The target is a helix-turn-helix protein from Eubacteriales.

Target sequence: MNMNDILRNKRKALNLTQEQVASYLGITAPAVNKWEKGLSCPDITLLPALARLLKTDPNTLLCFEENLSDQEIGVFLNEVSTAIKSDSFQRGFFLAMEQIREYPRCGKLKHSLALVLEGGLLTANLTEDECQKFTLQIDRL

Starting nanobody (VHH), numbered sequentially along the chain: EVQLVESGGGLVQTGDSLRLSCAASGSTDGIDAVAWFRQAPGKQRELVARVVLDIWAEYADFAKVRFTISRDTAKQTVYLQMSSLRPEDTAVYYCAVLQDRKYYWGQGTQVTVSS

The predicted pose of the binder on its target:
Amino acid sequence: MNMNDILRNKRKALNLTQEQVASYLGITAPAVNKWEKGLSCPDITLLPALARLLKTDPNTLLCFEENLSDQEIGVFLNEVSTAIKSDSFQRGFFLAMEQIREYPRCGKLKHSLALVLEGGLLTANLTEDECQKFTLQIDRL
Amino acid sequence: EVQLVESGGGLVQTGDSLRLSCAASGSTDGIDAVAWFRQAPGKQRELVARVVLDIWAEYADFAKVRFTISRDTAKQTVYLQMSSLRPEDTAVYYCAVLQDRKYYWGQGTQVTVSS
């Protein structure tokens, strides 16, 4: 379901026909049509070539998201909050970015960390320039 | 925008319990965090407790054992249950919510704890 929509949308964005995709992959156009209708899935061995053709990556095609439990997210939030309180806002911000780098596809973690960091800015002893810089970085999350 | 009204403050004795309420009205969509702060005379406002996305709670050291923050989203009300109150808990208590990346504040409710 999600894969079939991604395949169709990426193909159309590049102005490729189903026949052109099939030719590139060495398969038939009806096979590509079945993929886009959700009637079948591409063989896993085709994913690298398909991702390359569609200018994307295999995780996007597979609709992979890194889902953390609420308890796991809470541990990460505690670590960042503790770092802000016991060390500095800058240390907490660095730790938050490292946690996001570890789980780049977990939207709930990113959203939760942004909220914790915004709260930390309210109590931090930062210059106006530092506050503005961090605010912009947090807003990108 | 959201509007907040605190209630439940008052004069109590050492050791008493008290529950503060904060009614949220107006535009209440997009509230990502709820909190209680307090400010004693001559001191800076300090965090008492905060809940983020209903998944994570943070308490000040003085509150960890004695106070509990909770939220009833159906009633759009935030609570602070305080127990074992001490004279140093005397302060104006403020409700706050984070909505659309901005903090909104109530006007506060006075809590006075006598010995």

All structures and binding outcomes here are computed predictions, and none has been measured.

## Mutant 1: I55L+Y103Q

When I55L+Y103Q is applied to the starting nanobody, our first reference, binding should weaken. In the reference, I55 in CDR2 lies against target D70, I73 and K108, and Y103 in CDR3 rests on target L122. The mutant cannot be placed reliably, and neither substitution can be blamed alone. We keep the reference.

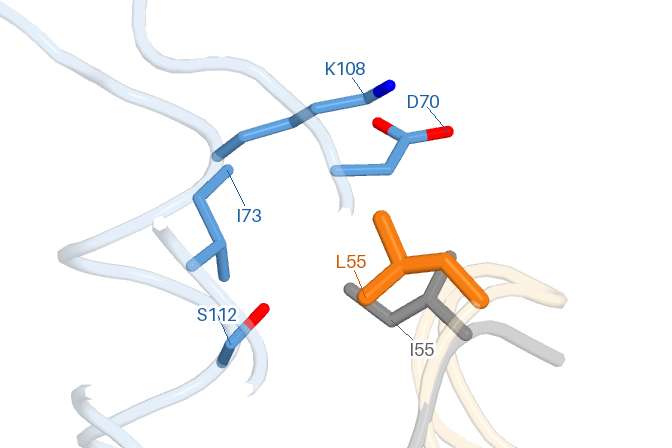
I55L beside target D70, I73, K108 and S112, with the old side chain gray, the new one orange and target residues blue. Dashes in these pictures mark polar contacts in a single prediction; the text counts only contacts that most of the models share.

## Mutant 2: D29S

As a variant of the reference, D29S is predicted to bind about equally well. Neither aspartate nor serine at this CDR1 position makes a lasting contact with the target, which probably explains why the charge matters little. The substitution is not kept.

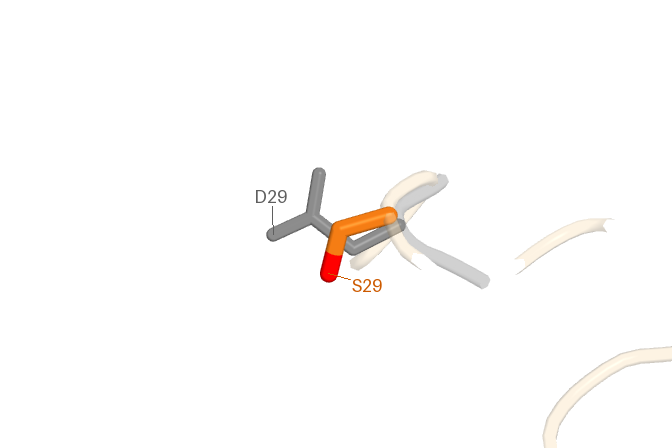
D29S, with no target residue near enough to draw.

## Mutant 3: L98F

L98F is computed to be favorable for binding. Leucine at this CDR3 position touches only target L115, whereas the phenylalanine ring also reaches target E118. Binder R50 gains a hydrogen bond to the backbone of target V116, while binder R101 loses its salt bridge to target E118. The benefit could come from the ring itself or from these adjustments around it. This mutant becomes the reference.

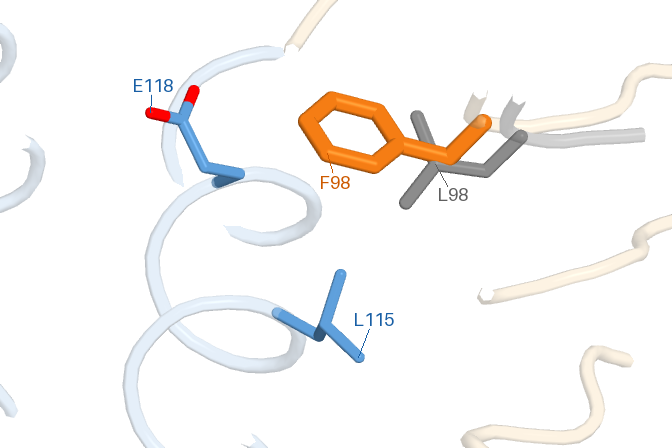
L98F with target L115 and E118.

## Mutant 4: L53M+I55L

Introduced into this binder, L53M+I55L is a large predicted setback. Methionine 53 keeps target H111 and S112 but trades L115 for K108, and leucine 55 loses target I73. Binder D32 picks up target H111, but the R50 hydrogen bond to target V116 and the R101 salt bridge to target D139 both go. Hydrophobic character is conserved, so side-chain shape seems to matter in this part of CDR2. We drop the pair.

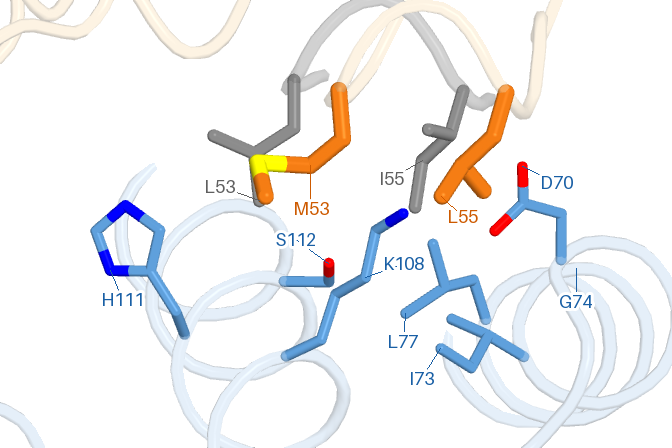
L53M and I55L among target D70, I73, G74, L77, K108, H111 and S112.

## Mutant 5: F98Y

With F98Y, the hold on the target should weaken. Tyrosine keeps both ring contacts and even adds a hydrogen bond to target E118. However, binder D32 and L53 come off target L115, and R50 loses its bond to the target V116 backbone. New contacts from D32 to target H111 and from A33 to target L115 apparently do not compensate. Accommodating the hydroxyl may cost more than its bond returns, and F98 stays.

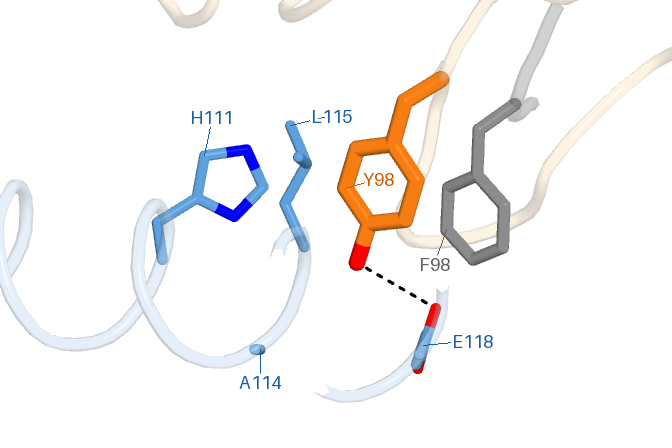
F98Y with target H111, A114, L115 and E118.

## Mutant 6: R101L

R101L is predicted to be unfavorable for binding. The CDR3 arginine lies against target D139 and forms a salt bridge with it, while leucine only grazes that residue. A shorter, nonpolar side chain presumably has little to offer a carboxylate, so we retain R101.

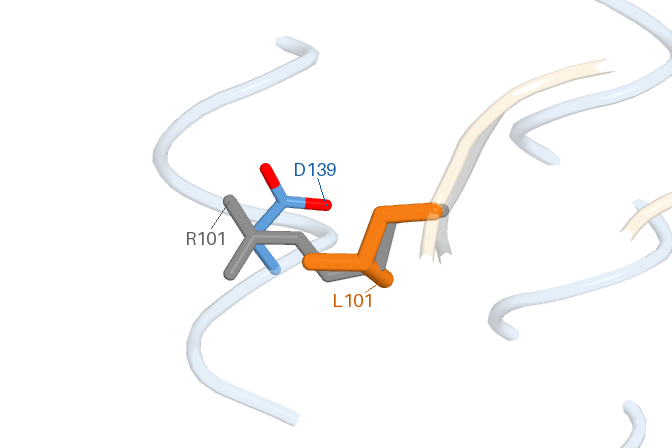
R101L beside target D139.

## Mutant 7: I55D

The I55D mutant is expected to be a far weaker binder than the reference. Isoleucine's packing against target D70, I73 and K108 gives way to a complex with no dependable arrangement. Aspartate would remove nonpolar surface next to target I73 and bring a negative charge near target D70, both plausible penalties. I55 stays.

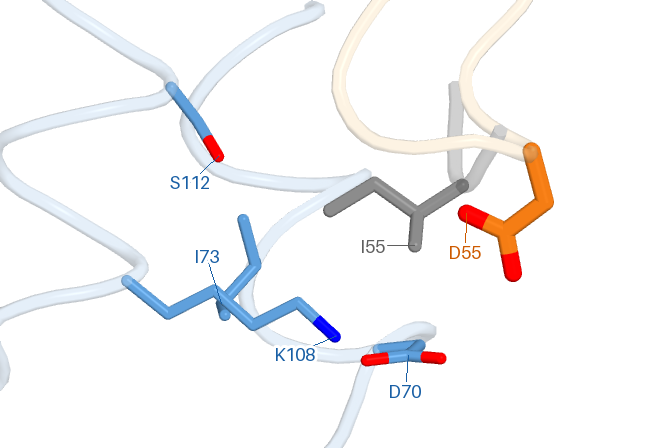
I55D laid onto the reference pose, with target D70, I73, K108 and S112.

## Mutant 8: D29S+A33S

Introduced together, D29S+A33S is a modelled improvement. Neither CDR1 position touches the target consistently, before or after. Elsewhere, binder Y103 gains a hydrogen bond to the backbone of target G119, and R101 loses its salt bridge to target D139. D29S alone was neutral in an earlier background, which hints at A33S or the combination, but the contacts give no clear mechanism. Both substitutions join L98F in the new reference.

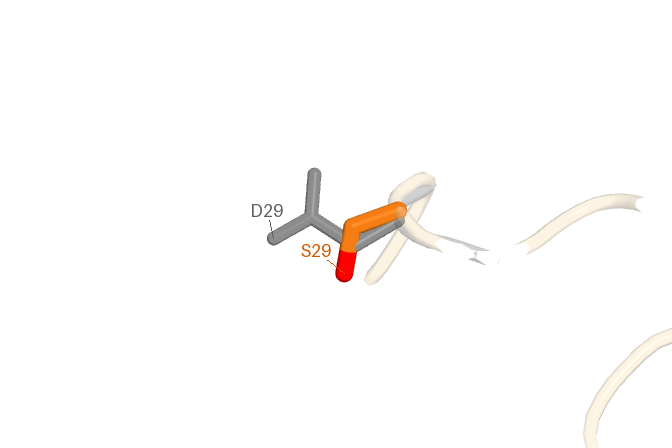
The D29S site, with no target residue close enough to show.

## Mutant 9: V52A

When V52A is applied, binding should weaken. Alanine still touches target L115, as valine does, but nearby binder W56 loses its packing against target N78. The branched valine may help hold CDR2 in a shape that seats the tryptophan. We keep V52.

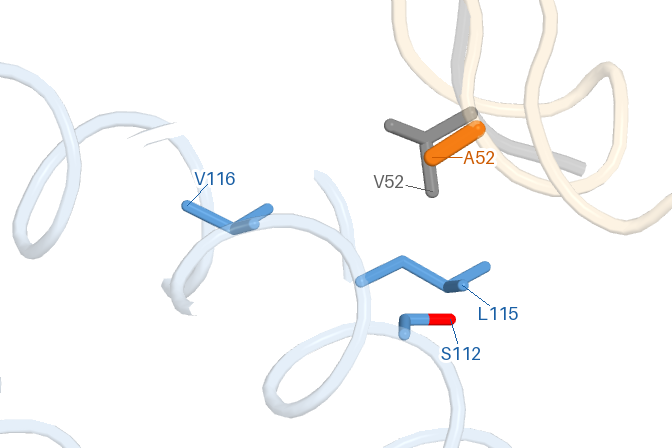
V52A with target S112, L115 and V116.

## Mutant 10: L53F+Y103E

Compared with the reference, L53F+Y103E is predicted to be a much weaker binder. Phenylalanine 53 retains leucine's partners, target H111, S112 and L115. Y103 had covered target E118 and L122 and bonded to the G119 backbone, whereas glutamate only brushes L122. Binder S33 gains target L115, but F98 leaves target E118 and R101 no longer lies against target D139. Replacing a ring with an acid near target E118 looks costly, although this pair does not isolate that effect. Neither substitution is kept.

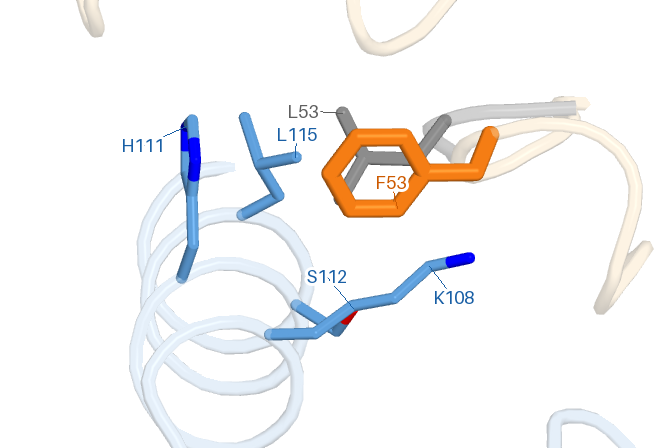
L53F with target K108, H111, S112 and L115.

## Mutant 11: I55Y+W56V

I55Y+W56V is computed to be strongly unfavorable. In the reference, W56 spreads across target G74, L77, N78, S81 and V116 and hydrogen-bonds to N78, next to the I55 patch on target D70, I73 and K108. The mutant has no trustworthy placement. Valine is probably too small to replace the indole, and tyrosine may crowd its site, but we cannot separate the two. The reference stands.

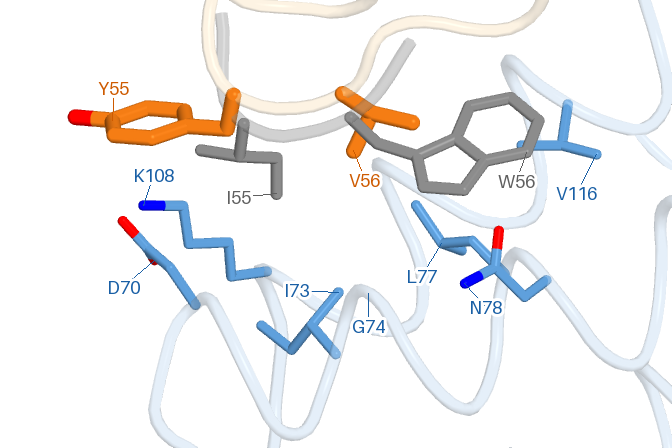
I55Y and W56V laid onto the reference pose, with target D70, I73, G74, L77, N78, K108 and V116.

## Mutant 12: R50K

In this binder, R50K is a major predicted setback. The CDR2 arginine hydrogen-bonds to the backbone of target L115 and V116 and lies against V116 and G119. With lysine, no convincing bound arrangement emerges. Since the charge is preserved, the likely requirement is the guanidinium group, whose reach and multiple donors can serve neighboring carbonyls. R50 stays.

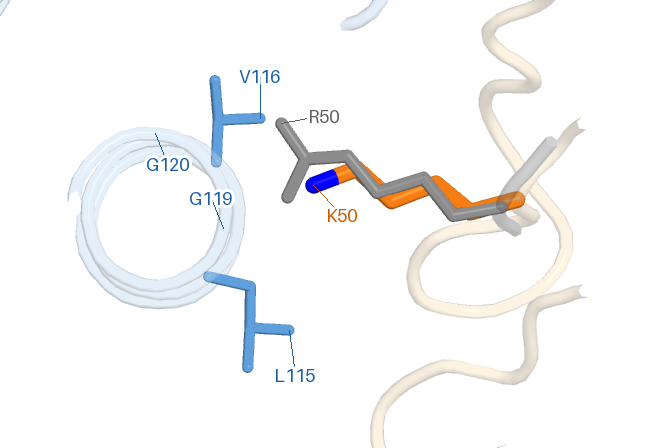
R50K with target L115, V116, G119 and G120.

## Mutant 13: K102R

With K102R, binding should persist essentially unchanged. Although it sits between two CDR3 residues that meet the target, position 102 makes no sustained contact as either lysine or arginine. We leave it as lysine.

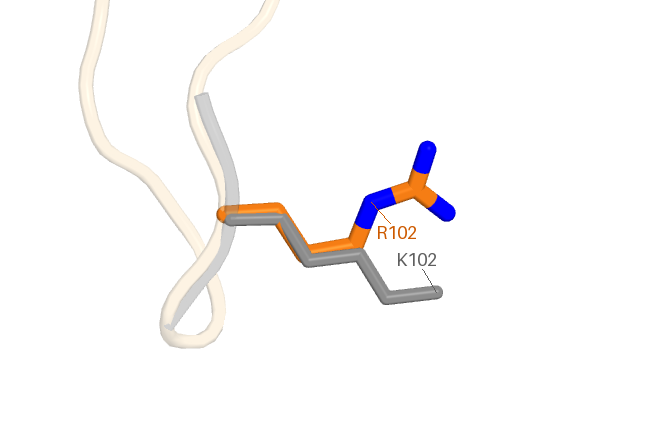
K102R, with no target residue within drawing range.

## Mutant 14: L53S

The L53S mutant is expected to bind more weakly than the reference. Leucine's packing across target H111, S112 and L115 is exchanged for a hydrogen bond to S112. Binder W56 also loses its hydrogen bond to target N78, although V52 gains target V116 and R101 regains its salt bridge to target D139. This stretch of helix seems better served by nonpolar coverage than by a small polar group, and L53 stays.

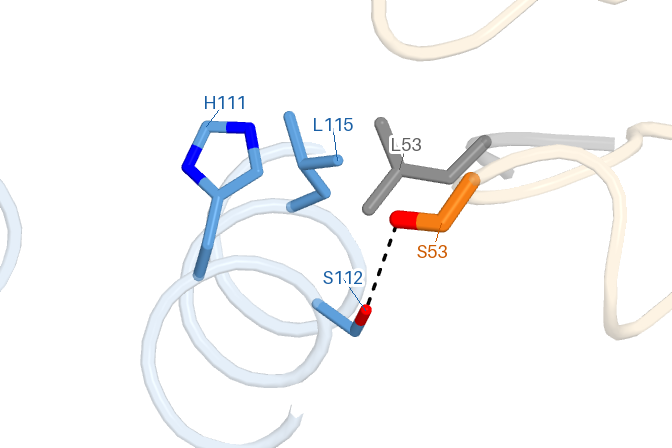
L53S with target H111, S112 and L115.

## Mutant 15: F98A

F98A is predicted to be favorable for binding. The ring's contacts with target L115 and E118 shrink to a glancing touch on L115. Binder R101 gives up its packing and backbone hydrogen bond at target D139 to lie against target E118 and form a salt bridge there. Framework F37 gains target T123, while Y103 loses its bond to target G119.

Phenylalanine outperformed leucine earlier, so there is no simple size rule. Perhaps the ring supports one arrangement, and a small residue permits a better one by making room for R101. This mutant becomes the reference.

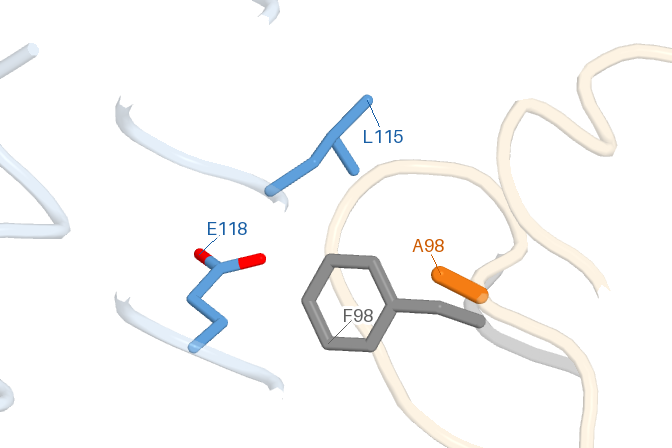
F98A with target L115 and E118.

## Mutant 16: K102R

Introduced into the new reference, K102R is a neutral change for modelled binding. Even with neighboring R101 repositioned, neither side chain engages the target steadily. Lysine is retained.

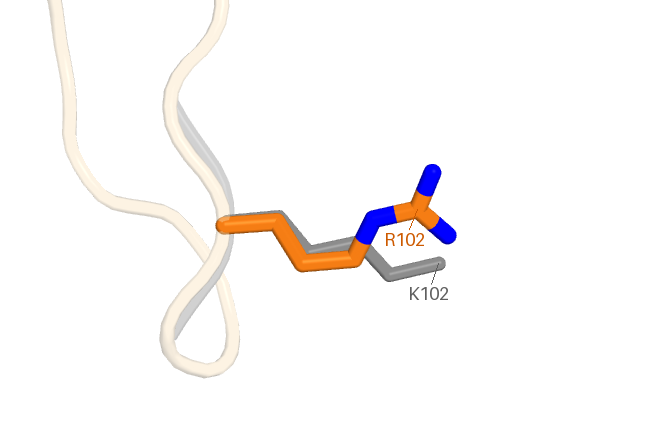
K102R, with no target residue near enough to appear.

## Mutant 17: R50M+Y103T

When R50M+Y103T is applied, binding should weaken. Methionine cannot donate arginine's hydrogen bonds and only skims target L115 and V116. Threonine loses the tyrosine's contacts with target E118, G119 and L122, and R101 stops packing against target E118. Binder D32, S33 and L53 gain target H111, L115 and K108, respectively, apparently without making up the loss. Either substitution could be responsible, and we keep neither.

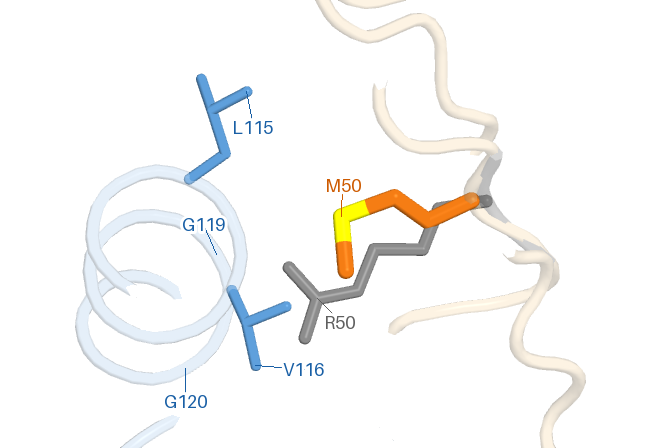
R50M with target L115, V116, G119 and G120.

## Mutant 18: A98S

As a variant of the reference, A98S is predicted to be about as effective a binder. Alanine's faint contact with target L115 is replaced by a hydrogen bond to target E118. That bond may merely repay the cost of taking the polar groups out of water. A98 stays.

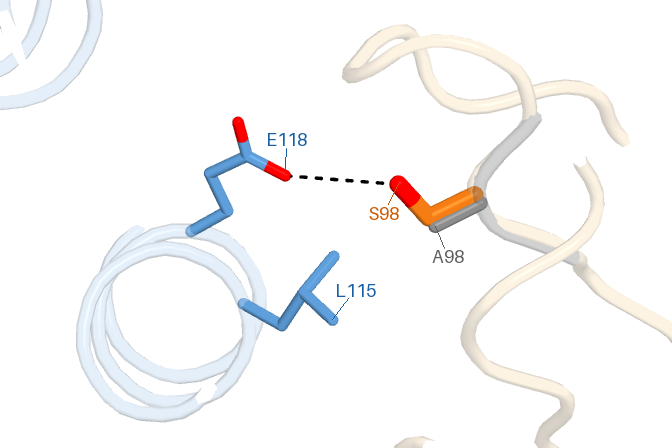
A98S with target L115 and E118.

## What the target wants

The best design carries D29S+A33S+L98A relative to the start. It is predicted to bind far better than the starting nanobody, with a confidently modelled interface.

Final sequence: EVQLVESGGGLVQTGDSLRLSCAASGSTSGIDSVAWFRQAPGKQRELVARVVLDIWAEYADFAKVRFTISRDTAKQTVYLQMSSLRPEDTAVYYCAVAQDRKYYWGQGTQVTVSS

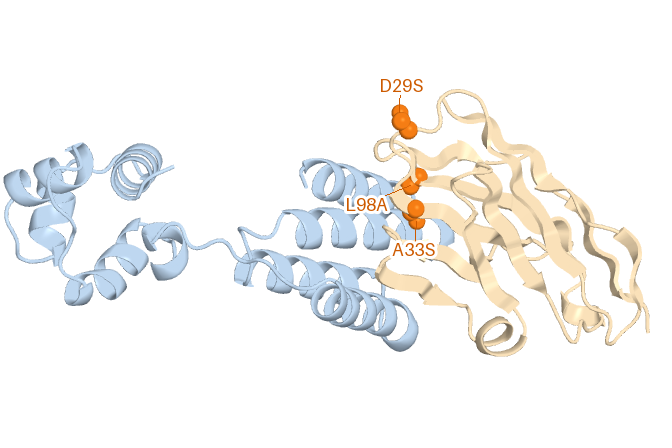
The whole final complex, with the target pale blue, the binder pale orange and the side chains of D29S, A33S and L98A as orange spheres.

The predictions favor a closely fitted CDR2. That means arginine at 50 to bond to the backbone of target L115 and V116, valine at 52 and leucine at 53 against the helix bearing target S112 and L115, and isoleucine at 55 against target D70, I73 and K108. W56 supplies a broad aromatic surface from target G74 to S81, though it was only replaced as part of a pair.

In CDR3, they favor a small residue at 98, alanine or serine, with arginine at 101 to pair with target E118. Tyrosine at 103, also only replaced in pairs, covers target E118, G119 and L122, and framework F37 and W105 join it on L122. Serines at binder 29 and 33 appear to help indirectly as a pair, and position 102 accepts either lysine or arginine.

The predictions argue against an acid at 55, shrinking 52 or 53, and leucine at 101. They also caution against assuming that a conservative exchange such as R50K is harmless, or that a new hydrogen bond, as in F98Y or L53S, outweighs the contacts lost around it.